Antibody variants against a bacterial VOC domain-containing protein

The antibody Fv examined here covers a patch of β-strands and adjoining loops on a bacterial VOC domain-containing protein. Aromatic and aliphatic side chains lie among charged ones on this surface, and exposed backbone offers partners for hydrogen bonds.

Target sequence: MSLPADATAIAFILTRDRAVSDAFYRDTLGLPFVVDDGFGAVFDLNCATLRVTHVPDHAAGGHPVLGWRVADIRATIVALKAKGVEMTVYPGMGQDGDGVWTSPDGKAQVAFFTDPDGNVLSLTQD

Starting design: VH: QVQLQQSGPRLVRPSQTLSLTCAISGDSVNSEFQSWSWIRQSPSRGLEWLGRTLYKYEWKNDYAVSVKSRITVNPDTSRNQFTLQLNSVTPEDTALYYCARPLGSGLFGAPAFGYWGQGTLVTVSS VL: QSALTQPASVSGSPGQSITISCTGTSSDPLGYRLVSWYQQHPDKAPKVLLYEASKRPSGVSSRFSGSKSGNTASLTISGLQAEDQADYHCSSLQKDSHWVFGGGTKLTVL

In silico complex, binder last:
Amino acid sequence: MSLPADATAIAFILTRDRAVSDAFYRDTLGLPFVVDDGFGAVFDLNCATLRVTHVPDHAAGGHPVLGWRVADIRATIVALKAKGVEMTVYPGMGQDGDGVWTSPDGKAQVAFFTDPDGNVLSLTQD
Amino acid sequence: QVQLQQSGPRLVRPSQTLSLTCAISGDSVNSEFQSWSWIRQSPSRGLEWLGRTLYKYEWKNDYAVSVKSRITVNPDTSRNQFTLQLNSVTPEDTALYYCARPLGSGLFGAPAFGYWGQGTLVTVSS
Amino acid sequence: QSALTQPASVSGSPGQSITISCTGTSSDPLGYRLVSWYQQHPDKAPKVLLYEASKRPSGVSSRFSGSKSGNTASLTISGLQAEDQADYHCSSLQKDSHWVFGGGTKLTVL
């Protein structure tokens, strides 16, 4: 048997600066803080966990590393802007004025933003 | 096959330093994302975690507030062991001392202590 | 004073099921998915029974099970056997990276 059906996911976010990154996930995104276990900060991700871990020379990639499915992407973007988070605009992608890309069939809406290290995060409404 | 073998004196006089050693086989003290703890047990206080040393890109120590001013936990990579030093002991430090390691890697969380030394009863008296 | 509250003793007859509770306080709450349980026989080191509240390490009997609801964790021993007579300790990793333990529960098998 490969993965057990009851296995739970662990997501990892790498950072050069734990204090700044911890504050973003705890205070800006509002994730419940669980513990600092000496190897990382642990947050609750609703049926999964997030580990924020220090890597001295971390360089963020250009692709999403963590995303949330949300019921109302526009309301979520407004709440994030109130906390100082702006959606990332990619030239040529066809995003609207809120930074939202809508699929050709209209069924999916996606927006992107970054954490303090530049890790790309996403919101999806479908 | 991880085994922890303790050694050190069983009688220490008040105001002196309690020193214990934990020799490791089946693992390395500098294994990435691993930690090495000291825990003591007395009838009046039960089990009490004292502190640890851990390796994640560099050495880090965490100590219980109750002993923080008096405790040092040191790794020794050349002998593959780690030590406890507790300064300025009083009769209240009389206890059964254990070294311990978590079940798994700290990379994925802070699991329970799965590996324990045999225990060393240290008596602090004149 | 232990940071986590356990009953001082429990008892049961062979074949019965028993449950031992572990309750955090406002100052020392139980950590999310960070509760563990240990069995300790006389003159022996503690042995882990459960970690992350309900997971069993390899080699631990399925008679031992665990759960956590809010600030209370429970260890259940089903099909009680004479060799289950021991002390049982709960522990939790706190938000500031230190471990706390319950005061322990002595299980007597009648």

All structures and binding effects described here are predicted by computation, not measured experimentally. Antibody residues are marked HC (heavy chain) or LC (light chain), and unmarked residues belong to the target. Numbering runs sequentially along each chain and follows no antibody scheme.

In the starting design, HC Phe33, HC Ser35, HC Leu54 and HC Lys56 gather around the target loop residue Phe39. CDR-H3 reaches Phe12 and Arg51 on the strands, while the light chain lies along the stretch from Phe33 to Gly38.

The first mutant, HC Lys56Glu, reverses the charge of a CDR-H2 residue that rests against Phe39 and hydrogen-bonds to its backbone and to Thr53. Predicted binding is essentially unchanged. The glutamate keeps the packing without the hydrogen bonds, HC Lys60 bonds to the Gly38 backbone, and HC Ala110 and LC Tyr32 lose contacts. The lysine's bonds appear dispensable or readily offset.

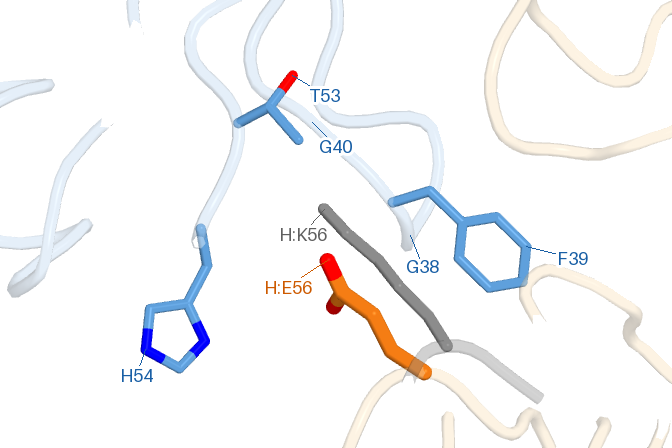
HC Lys56Glu near Phe39, Thr53 and His54, with the old side chain gray, the new one orange and target residues blue. Here and below, any dashes link polar atoms that lie close in one sampled model; the description keeps to bonds found in a majority of the models.

HC Arg52, also in CDR-H2, hydrogen-bonds to the backbone of Asp37. The mutation HC Arg52Tyr is expected to hurt binding. The mutant cannot be placed reliably on the target, so its contacts are unknown, but a rigid ring may be a poor substitute for arginine's long, flexible donor beside an acidic stretch.

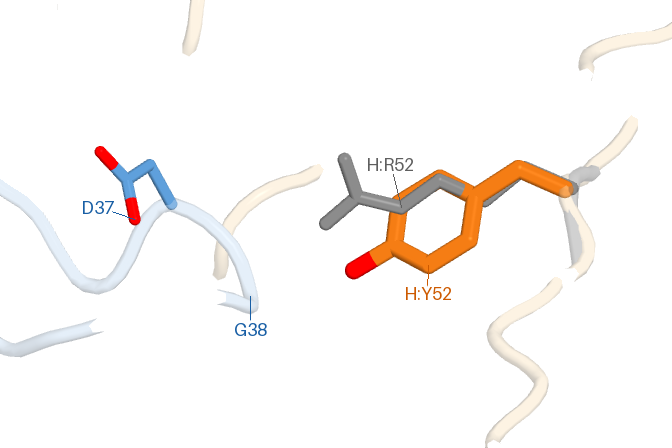
HC Arg52Tyr beside Asp37 and Gly38, superimposed on the earlier design's pose.

In CDR-H3, HC Phe108Leu replaces a ring that lies against Phe12. The predicted effect is neutral. Leucine reaches the same residue, suggesting that this contact does not require an aromatic partner, while LC Tyr32 parts from Asp44 at no evident cost.

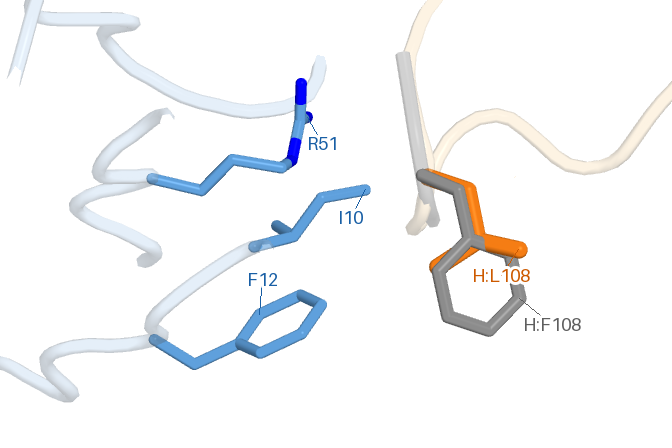
HC Phe108Leu with Ile10, Phe12 and Arg51.

HC Leu107Tyr enlarges the neighboring residue, whose backbone hydrogen-bonds to Arg51. Predicted binding stays about level. Tyrosine retains that bond and adds packing against Phe12, a gain perhaps cancelled by the loss of contact between HC Ala110 and Asp37 and between LC Tyr32 and Asp44.

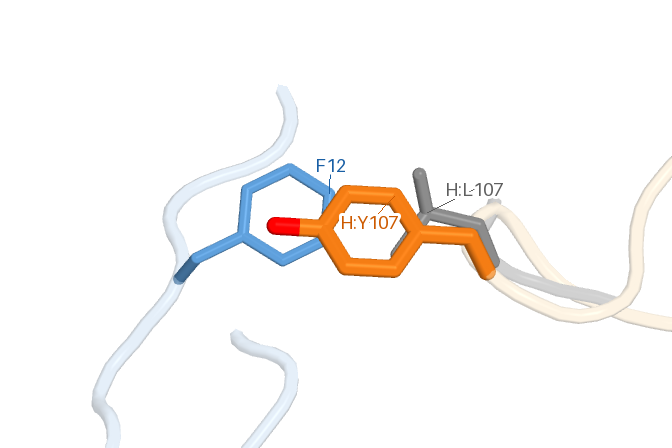
HC Leu107Tyr next to Phe12.

The double mutant HC Arg52Glu with HC Leu54Tyr alters both the arginine bonded to the Asp37 backbone and a leucine that covers Gly38 and Phe39. Predicted binding is weaker, and the modelled orientation is too uncertain to reveal contacts. Glutamate might be repelled by nearby target aspartates, or tyrosine might crowd the loop, but their contributions cannot be separated.

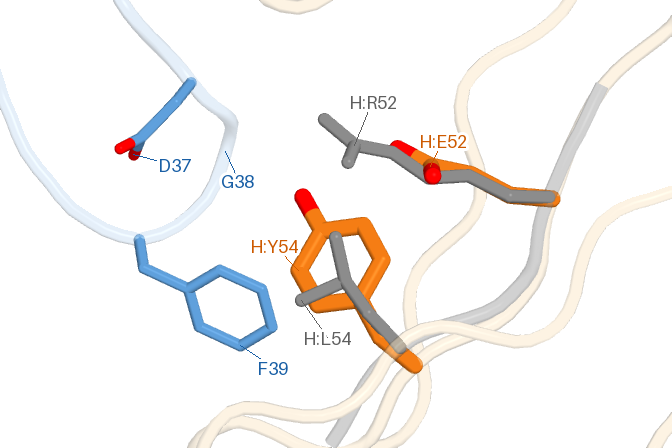
HC Arg52Glu and HC Leu54Tyr with Asp37, Gly38 and Phe39, overlaid on the earlier design's pose.

HC Leu107Ile moves the branch point of the side chain at the position that bonds to Arg51. It is expected neither to help nor to hurt. The bond persists, as is reasonable for one made by the main chain, although HC Ala110 again slips off Asp37.

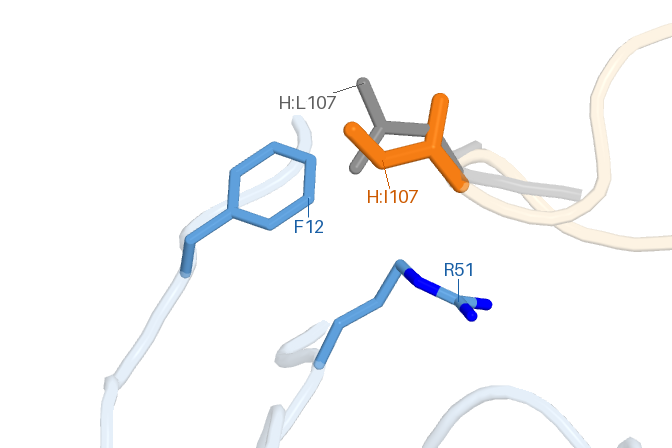
HC Leu107Ile with Phe12 and Arg51.

In CDR-L1, LC Arg33Ala truncates an arginine that only grazes Thr49. Predicted binding is much the same. Alanine makes no lasting contact, HC Lys56 comes near the like-charged Arg18, and HC Ala110 and LC Tyr32 lose some packing. The arginine seems to contribute little in this setting.

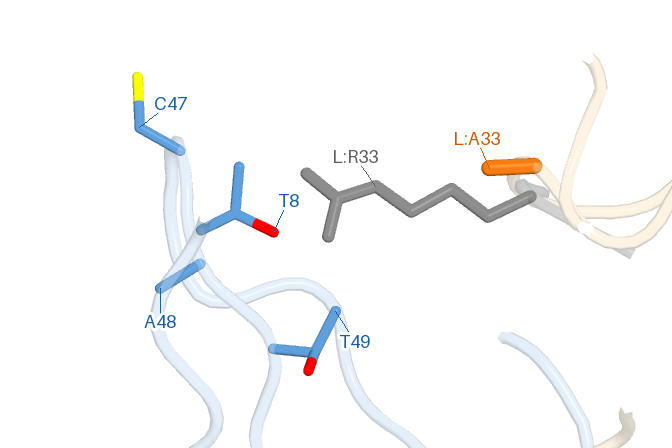
LC Arg33Ala near Thr8, Cys47, Ala48 and Thr49.

HC Gln34Thr and HC Tyr57Phe together change a CDR-H1 residue at the fringe of Phe39 and a CDR-H2 ring that leans on Pro56. Their joint predicted effect is neutral. This would fit a dispensable tyrosine hydroxyl, but without a dependable model of the complex the inference is tentative.

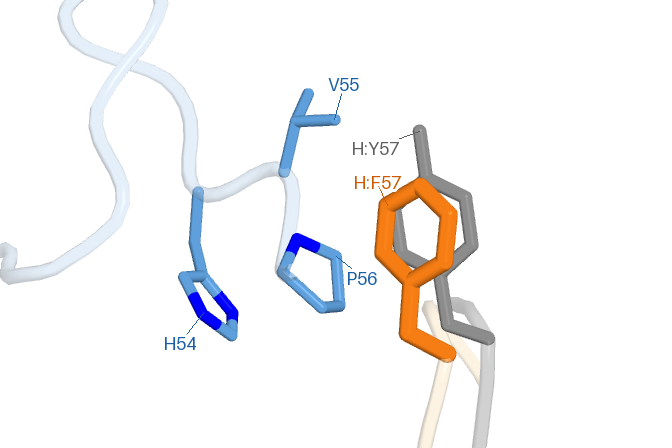
HC Tyr57Phe with His54, Val55 and Pro56.

HC Lys56His puts an imidazole in place of the lysine that engages Phe39 and Thr53. The mutation is predicted to boost binding and is carried forward in the best design so far. Histidine still lies against Phe39 but hydrogen-bonds to the backbone of target His54, and HC Tyr57 extends its packing to Val55. Meanwhile HC Ser35 loosens from Phe39, HC Phe108 leaves Phe12, and HC Gly106 loses its bond to Arg51. A compact ring that both packs and bonds probably suits this site better than flexible lysine or glutamate.

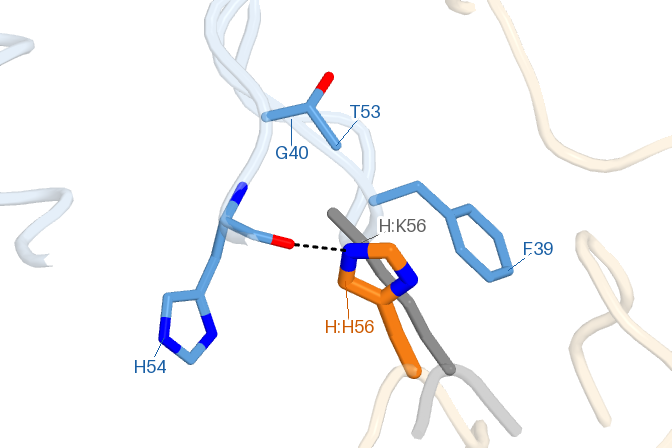
HC Lys56His among Phe39, Gly40, Thr53 and His54.

On this background, HC Tyr57Met exchanges the ring covering Val55 and Pro56 for a flexible thioether. The predicted effect is negative. Methionine touches both residues, so the local contacts do not explain the result, although LC Ser97 loses its main-chain pairing with Asp36. A flat ring may simply fit the proline surface more closely.

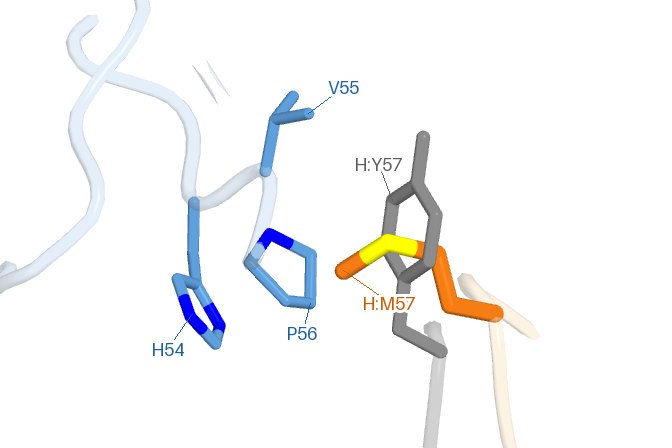
HC Tyr57Met beside His54, Val55 and Pro56.

HC Glu58Lys, at a position with no persistent target contact, is combined with HC Phe108Gly. In the best design so far, the phenylalanine sits against Ile10 and Arg51, and its backbone bonds to Asp37. The pair leaves predicted binding about where it was. Lysine also stays clear of the target, and glycine merely brushes Ile10 and Arg51. HC Gly106 regains its bond to Arg51, which may compensate for the missing ring.

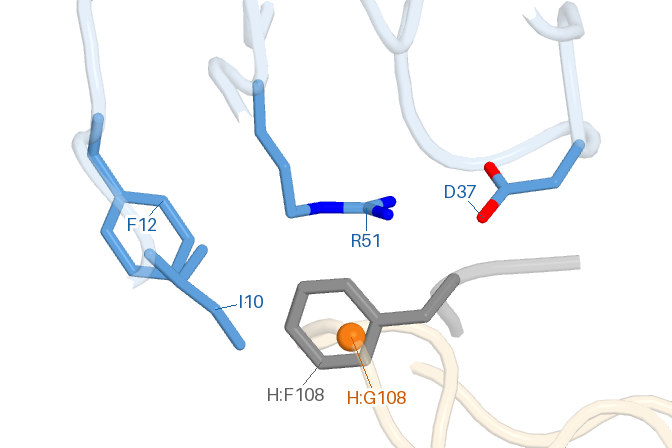
HC Phe108Gly with Ile10, Phe12, Asp37 and Arg51.

HC Leu107Val shortens a side chain that now contacts Phe39. No appreciable change in binding is predicted. Valine instead rests against Arg51 and bonds to it through the backbone. Taken with tyrosine and isoleucine, it suggests that this position accepts hydrophobic side chains of quite different shapes.

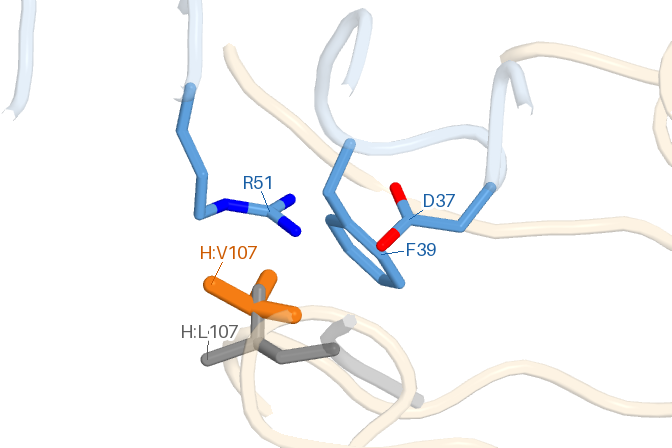
HC Leu107Val near Asp37, Phe39 and Arg51.

HC Tyr57Ser substitutes a small polar group for the ring over Val55 and Pro56. This mutation is predicted to diminish binding. Serine reaches only Pro56, and renewed contacts by HC Ser35, HC Gly106 and LC Leu93 apparently fail to make up the difference. As with methionine, the likely cost is the loss of a broad aromatic face.

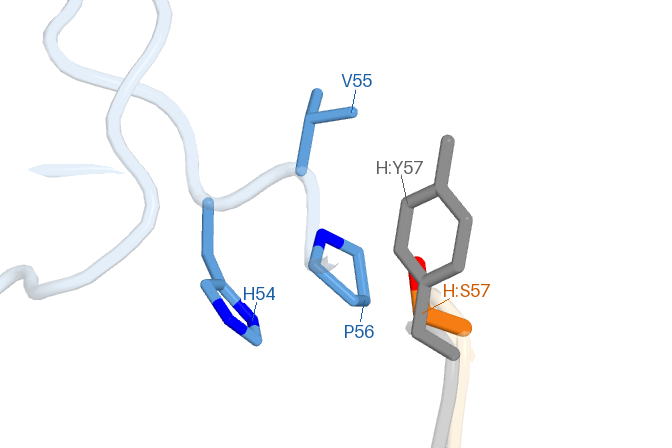
HC Tyr57Ser with His54, Val55 and Pro56.

LC Gly31Asp adds a carboxylate at a CDR-L1 position that has no stable contact with the target. Predicted binding is stronger, and the mutation joins HC Lys56His in the best design so far. The aspartate itself only skims Val34, but LC Arg33 now packs against Val34 and forms a salt bridge with Asp44. LC Leu93 returns to Asp37, while LC Ser97 gives up its main-chain pairing with Asp36. The benefit is probably indirect, with the replacement of a flexible glycine settling the loop and orienting its arginine.

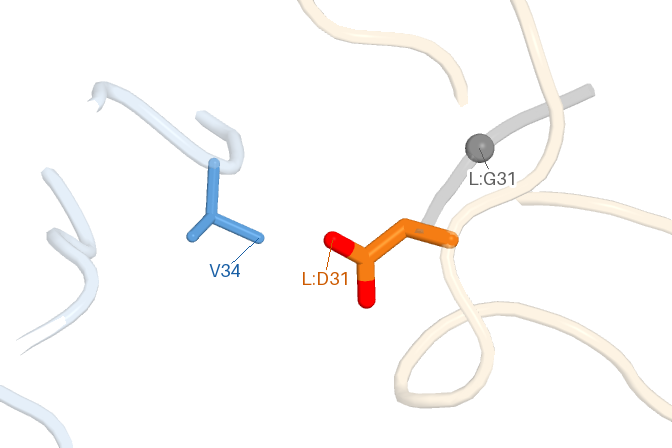
LC Gly31Asp next to Val34.

HC Ser35Met with HC Phe108Gly lengthens a CDR-H1 residue in marginal contact with Phe39 and removes the ring lying on Ile10. The pair is expected to help, and this mutant becomes the best design so far. Methionine packs against Phe39, glycine scarcely reaches Ile10 and Arg51, and HC Gly106 bonds to Arg51. Hydrogen bonds are lost between HC Arg52 and Asp37, HC Leu107 and Arg51, and LC Lys95 and Asp36. Fuller burial of Phe39 is a plausible cause, since the glycine also appeared in a neutral pair, but neither mutation is tested alone.

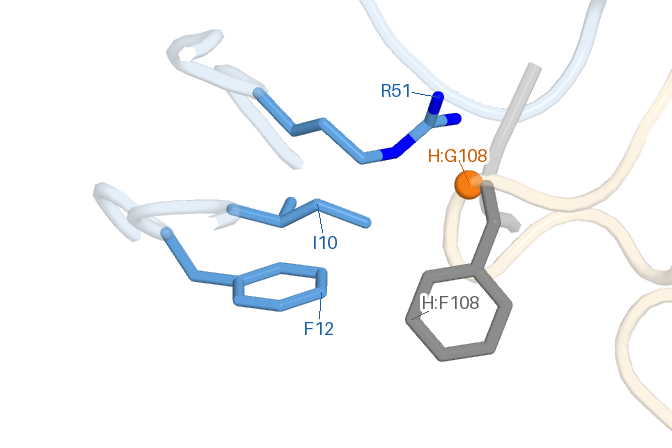
HC Phe108Gly with Ile10, Phe12 and Arg51.

The best design overall carries HC Ser35Met, HC Lys56His, HC Phe108Gly and LC Gly31Asp. Its predicted binding is far stronger than that of the starting design, and its interface is modelled with moderate confidence.

Final design: VH: QVQLQQSGPRLVRPSQTLSLTCAISGDSVNSEFQMWSWIRQSPSRGLEWLGRTLYHYEWKNDYAVSVKSRITVNPDTSRNQFTLQLNSVTPEDTALYYCARPLGSGLGGAPAFGYWGQGTLVTVSS VL: QSALTQPASVSGSPGQSITISCTGTSSDPLDYRLVSWYQQHPDKAPKVLLYEASKRPSGVSSRFSGSKSGNTASLTISGLQAEDQADYHCSSLQKDSHWVFGGGTKLTVL

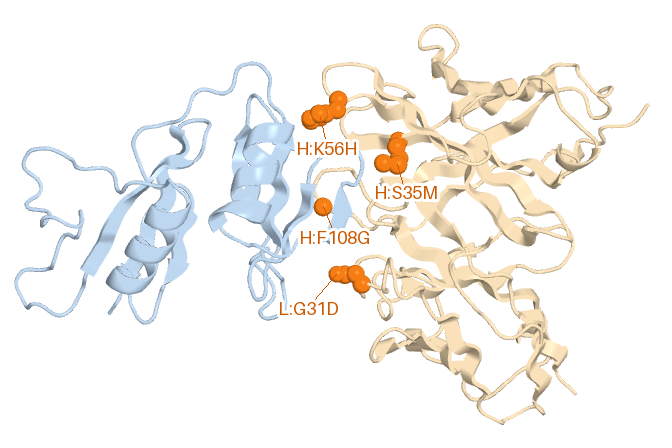
The final complex, with the target pale blue, the antibody pale orange and side chains that differ from the start as orange spheres.

Against this target, the predictions favor a binder that encloses Phe39 in aromatic and aliphatic side chains, here HC Phe33, HC Met35, HC Leu54 and HC His56, with the histidine also bonding to the backbone of target His54. They favor an aromatic ring at HC 57 over Val55 and Pro56, where methionine and serine are best avoided. Arginine is the safer choice at HC 52, because both mutants lacking it fare worse, even though its bond to Asp37 is absent from the final model.

On the light chain, the preferred arrangement has LC Leu34 and LC Leu93 covering the strand around Val35, LC Lys95 against Phe33 and LC Ser97 bonded to the Asp36 backbone. Aspartate is favored over glycine at LC 31, apparently because it lets LC Arg33 pair with Asp44. CDR-H3 is more permissive: it offers a backbone hydrogen bond to Arg51, tolerates varied hydrophobic residues at HC 107, and appears to need no large side chain at HC 108.